The target is a bacterial cysteine methyltransferase: MSFFKEVYRVVKKIPKGKVLSYGQVAAMLGNPRAARQVGWALNGLQKSEKGMTETPWWRVVNKVGYLSIRGDDPTVKFLQRELLEKEGIKVSEEMVVDMDVYGWRQ

The starting design is a 70-residue helical minibinder: QKKKRKEDAKYIKRMYKRYQKRRKKKGKKKKTAEDRYIDFLLSQFLIVAKSGKNDDVYEVLFSLLKRRLS

Computed backbone of the complex, before any changes:
């Protein structure tokens, strides 16, 4: 199974209303140093059918809770905020989620 | 529920056509970052609408498109 598909498998497990960091996803895959590669896998979902129907890429944030996802359009983080807020996750004006409240502890 | 999503998709497609016409009347030849983001949202909205899945994502995309295309 490719690394990207392994990332998608882990991200699919994140429950509605919870988040993980890129590093936490990488650690769950047995490669805690691969946070950047996790980010690359999730950027690939922004333009894919599976990203909106199967794999909740918006539930992944950085280690301090900042909405750091990148893409061709810098407004994609605003879509991420809207999706998180729809799930009941509070996002601050600084684009930060409280990881103590919303972090998934599996 | 599929009937509602089909009607919503027709409505969004009409709004998108009006948005494109407004851009042409203003003499805009080149897509802006906003135009590209709207195209992205539209493509994702149509996918989710056709799937019949994920009501939360559907509602977010529909609301965003209504606001940005109006």

The binder meets the target with its second and third helices. From the second, Tyr37, Phe40, Leu41, Gln44 and Ile47 reach target residues that include Thr75, Leu79, Met52 and Glu49. From the third, Val57, Val60 and Leu64 lie along the target's Trp58, Leu83 and Glu82, while Asp56, Glu59 and Arg67 form salt bridges. All structures and binding effects here are predicted by computer, not measured in a laboratory.

The first step is Ile47→Met, and the variant seems, by prediction, to bind about as strongly as the starting design. Isoleucine touches only the target's Glu49, while the longer methionine also reaches Ser48 and Met52. Elsewhere, binder Lys53 gains a salt bridge to target Glu54, but binder Leu41 loses target Leu79. Gains and losses may cancel, and the working design is unchanged.

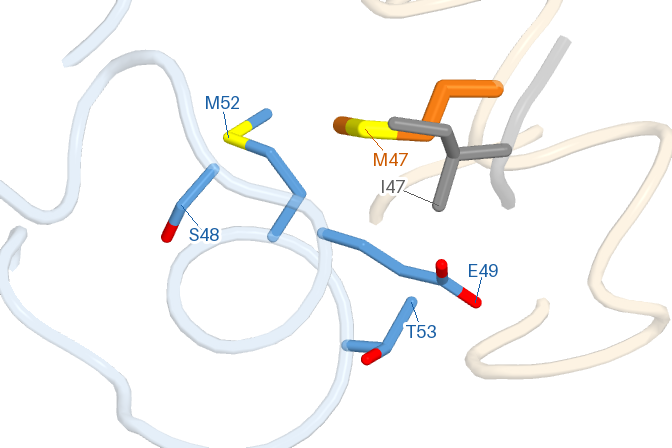
Ile47→Met beside target Ser48, Glu49, Met52 and Thr53, with the old side chain in gray, the new one in orange and the target's residues in blue. These views use one predicted model apiece and draw its polar contacts as dashes; some don't hold up in repeat predictions, and the text doesn't count them.

If Leu41→Phe is introduced, binding is expected to weaken. Leucine rests against the target's Leu79, and phenylalanine keeps that contact while adding Thr75. New hydrogen bonds appear elsewhere too, so the contacts do not explain the decline. The swap is dropped.

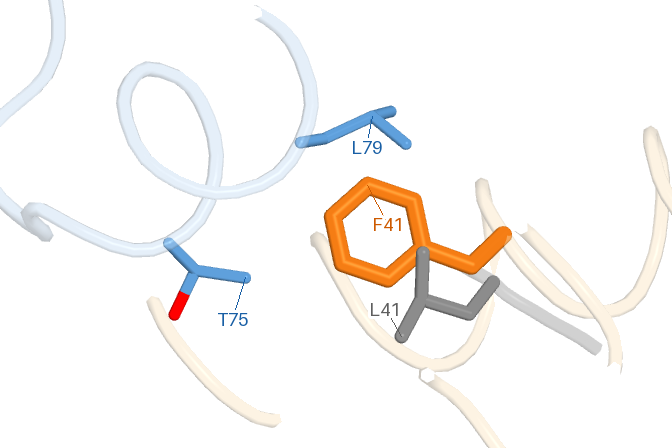
Leu41→Phe with target Thr75 and Leu79.

Ala33→Leu makes predicted binding stronger. Alanine, on the second helix, makes no steady contact, whereas leucine reaches the target's Thr75 and Phe78. Binder Arg36, Tyr37 and Phe40 also pick up target Pro74, Phe78 and Val76, respectively. Covering this largely nonpolar patch probably outweighs the lost salt bridge from binder Arg67 to target Glu82. Leu33 joins the working design.

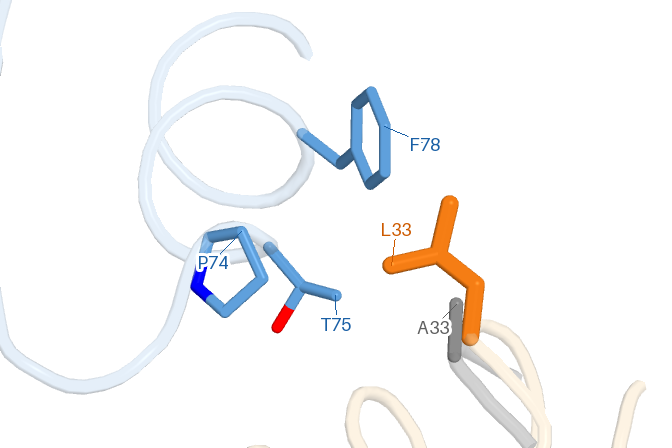
Ala33→Leu with target Pro74, Thr75 and Phe78, the old binder laid onto the new pose.

The Leu64→Lys variant looks like a far worse binder than the working design in the model. Leucine lies against the target's Glu82, and lysine keeps that contact and adds a salt bridge, while binder Asn54 loses a hydrogen bond to the backbone of target Thr53. A charge pair may not repay the cost of drawing lysine out of water and giving up leucine's nonpolar bulk. Leu64 stays.

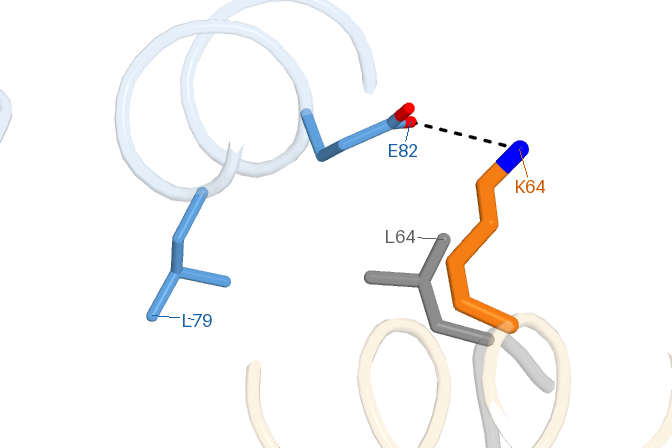
Leu64→Lys with target Leu79 and Glu82.

For Leu41→His, the computed effect on binding is strongly unfavorable. Histidine still touches the target's Leu79, but offers a polar ring to a hydrocarbon side chain. Binder Leu33 and Tyr37 also lose target Phe78, and binder Arg36 loses target Pro74, which suggests that this end of the helix shifts. The swap is discarded.

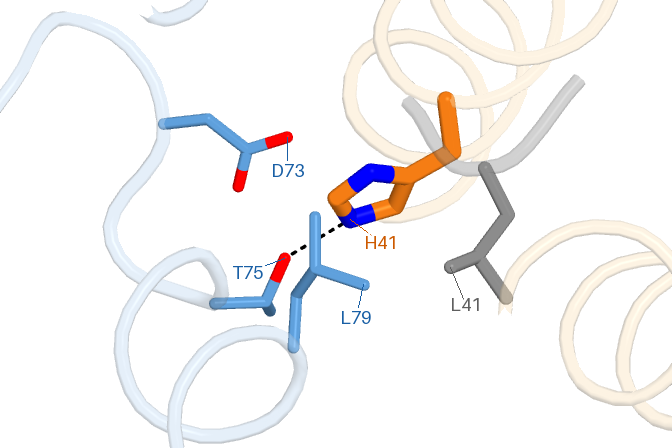
Leu41→His with target Asp73, Thr75 and Leu79.

It seems from the prediction that the Leu41→Met variant binds less strongly than the working design. Methionine gives up leucine's contact with target Leu79 and makes no other steady one, and binder Leu33 loses target Phe78. With an aromatic ring, a polar ring and a flexible chain all faring worse, leucine's compact, branched, nonpolar shape appears to matter here, and it remains.

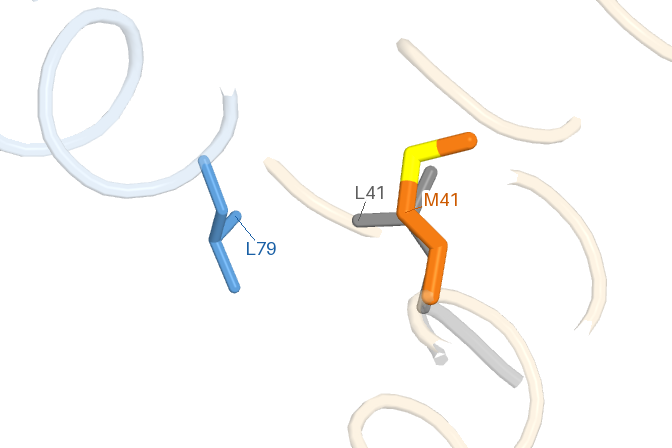
Leu41→Met with target Leu79.

With Tyr37→Ser in the binder, binding is expected to stay about the same. Tyrosine lies across the target's Thr75 and Phe78, whereas serine touches only Thr75 and hydrogen-bonds to it. Binder Phe40 and Leu41 now meet that threonine too, while Leu33 loses both its partners. The rearrangement may be an even trade, and Tyr37 is retained.

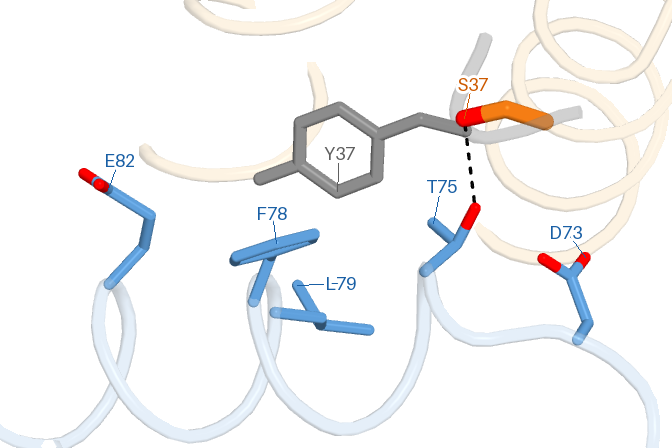
Tyr37→Ser with target Asp73, Thr75, Phe78, Leu79 and Glu82.

Arg18→Lys makes no real difference to predicted binding. This position is on the binder's first helix, where neither side chain has a steady target contact, and the positive charge is preserved. The working design keeps arginine.

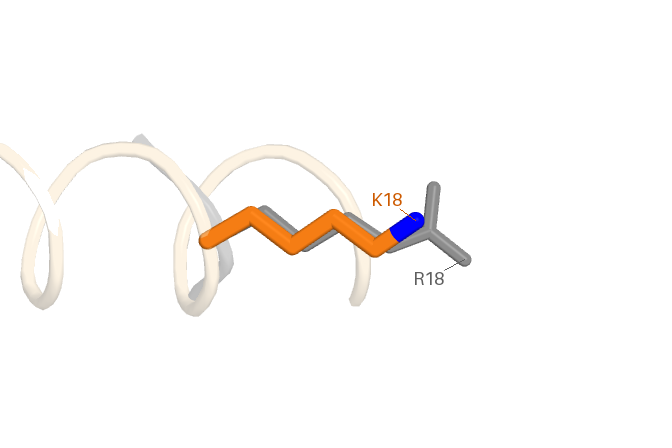
Arg18→Lys, with no target residue near enough to draw.

In the model, the Leu61→Tyr variant looks like a much poorer binder than the working design. Both side chains touch the target's Leu79 from the third helix. With tyrosine, however, binder Leu33 and Tyr37 lose target Phe78, and Leu33 takes over target Pro74 from binder Arg36. The larger ring may change how the helices sit on the target. Leu61 stays.

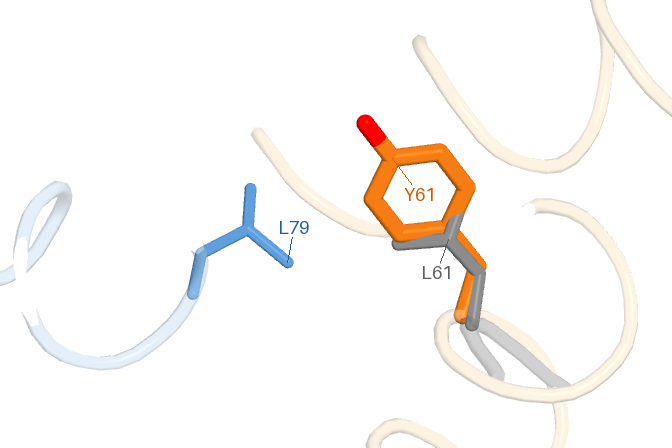
Leu61→Tyr with target Leu79.

The predicted effect of Leu61→Phe is also strongly unfavorable. Phenylalanine keeps the target's Leu79 and adds Met52, yet binder Leu33 again loses target Phe78 and binder Arg36 loses target Pro74. Since both rings fare badly, their bulk and shape are likelier causes than tyrosine's hydroxyl. This swap is set aside too.

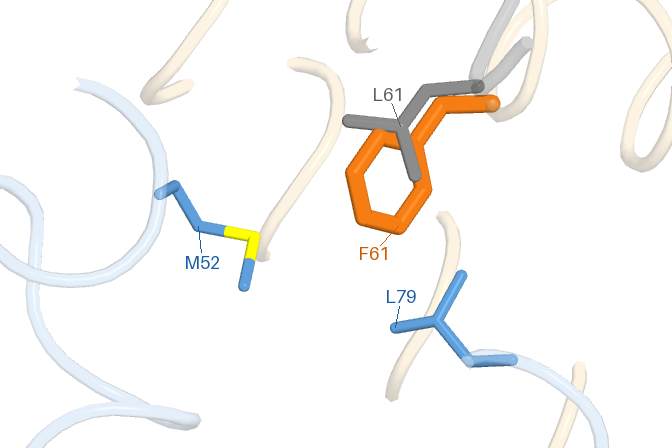
Leu61→Phe with target Met52 and Leu79.

The next step returns to Ile47→Met, now with Leu33 present, and the variant appears in the prediction to bind more strongly than the working design. Isoleucine only grazes the target's Glu49, while methionine extends across Ser48, Glu49 and Met52. Binder Phe40 and Gln44 gain target Lys47, and binder Lys53 pairs with target Glu54. Perhaps the extra reach counts for more once Leu33 holds the other end of the helix. Met47 is carried forward, showing why a neutral swap can be worth retesting in a new background.

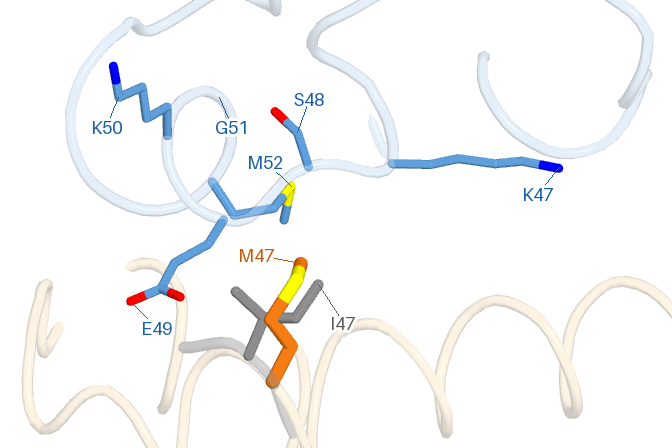
Ile47→Met with target Lys47, Ser48, Glu49, Lys50, Gly51 and Met52.

If Val60→Phe is introduced, binding is predicted to weaken sharply. Valine sits among the target's Glu82, Leu83 and Lys86, and phenylalanine touches the same residues. Meanwhile, binder Asp56 loses its salt bridge to target Lys16, and binder Met47 loses target Met52. The ring is probably too large for a spot that valine already fills, and Val60 remains.

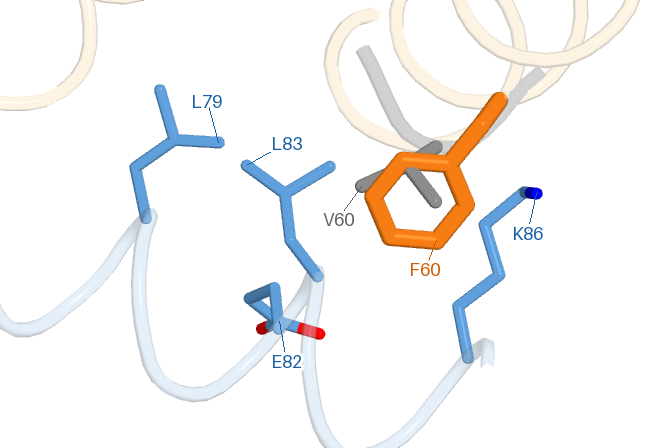
Val60→Phe with target Leu79, Glu82, Leu83 and Lys86.

Gln44→Ser strengthens computed binding. Glutamine touches the target's Lys47 and Met52, while serine keeps only Met52. Binder Arg36 also loses target Pro74, and binder Met47 loses target Met52, so the contacts alone do not account for the gain. One possibility is that a short side chain avoids confining a long, polar one at the interface. Ser44 enters the working design.

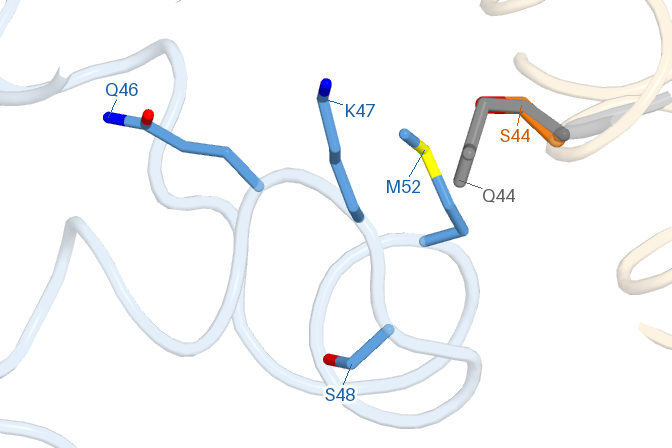
Gln44→Ser with target Gln46, Lys47, Ser48 and Met52.

The Met15→Leu variant looks neither better nor worse than the working design in predicted binding. One nonpolar side chain replaces another on the first helix, and neither holds a contact with the target. Met15 is left in place.

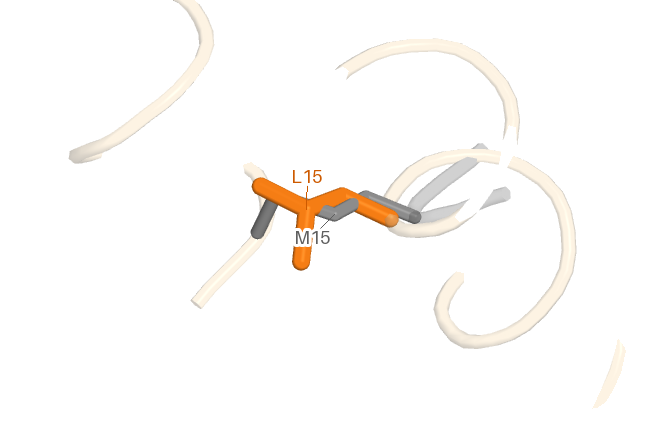
Met15→Leu, with no target residue close enough to show.

For Phe62→Leu, the modelled effect on binding is neutral. Although this position is on the third helix, right beside Leu61, neither phenylalanine nor leucine steadily touches the target. Adjacent residues in a helix point in different directions, which likely explains the contrast. Phe62 stays.

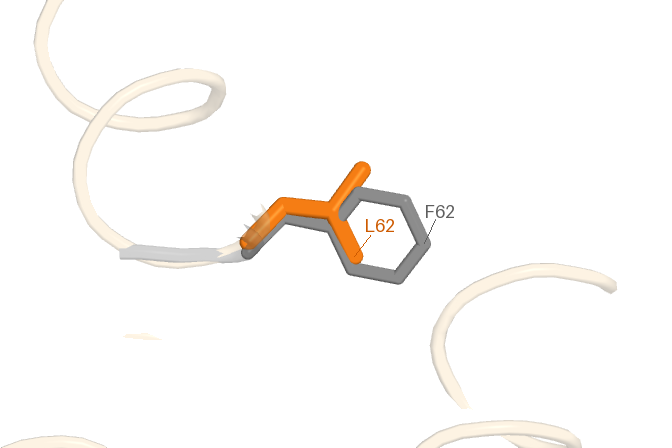
Phe62→Leu, with no target residue within drawing range.

It seems that the Lys3→Glu variant binds about as strongly as the working design, according to the prediction. The swap reverses a charge near the start of the first helix, where neither residue engages the target. It is not carried forward.

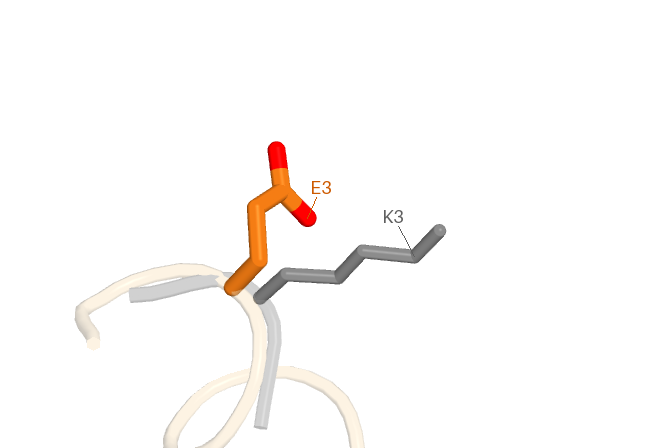
Lys3→Glu, with no target residue nearby to draw.

The best design overall combines Ala33→Leu, Ile47→Met and Gln44→Ser. It is predicted to bind far better than the starting design, and its interface is modelled with confidence.

Its sequence is: QKKKRKEDAKYIKRMYKRYQKRRKKKGKKKKTLEDRYIDFLLSSFLMVAKSGKNDDVYEVLFSLLKRRLS

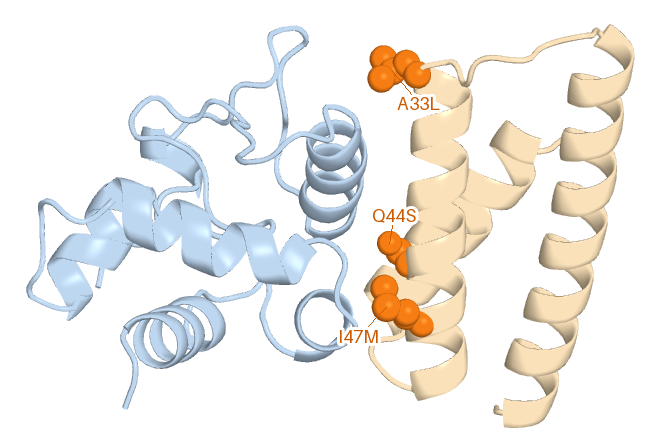
The whole final complex, with the target in pale blue, the binder in pale orange and the side chains that differ from the start as orange spheres.

Against this target, the predictions favor well-sized nonpolar side chains along the binder's second and third helices. On the second, they favor leucine at position 33 to cover the target's Pro74, Thr75 and Phe78, a small serine at 44 beside target Met52 and, with Leu33 present, a long methionine at 47 reaching target Ser48 and Glu49. Binder Phe40, which is never varied, spans target Lys47, Met52, Val76 and Leu79, while position 37 accepts tyrosine or serine. Leucine is preferred at 41, even though it has no steady contact in the final model.

On the third helix, the predictions favor compact aliphatic residues: Val60 against target Glu82, Leu83 and Lys86, Leu61 against target Leu79, and Leu64 against target Glu82. Also unvaried, binder Val57 meets target Trp58 and Leu83, and binder Asp56 pairs with target Lys16. The models argue against rings at binder positions 41, 60 and 61, methionine at 41, and lysine at 64 despite its salt bridge. The swaps tried away from the interface offer no predicted gain, and at the interface, fit appears to matter more than added contacts.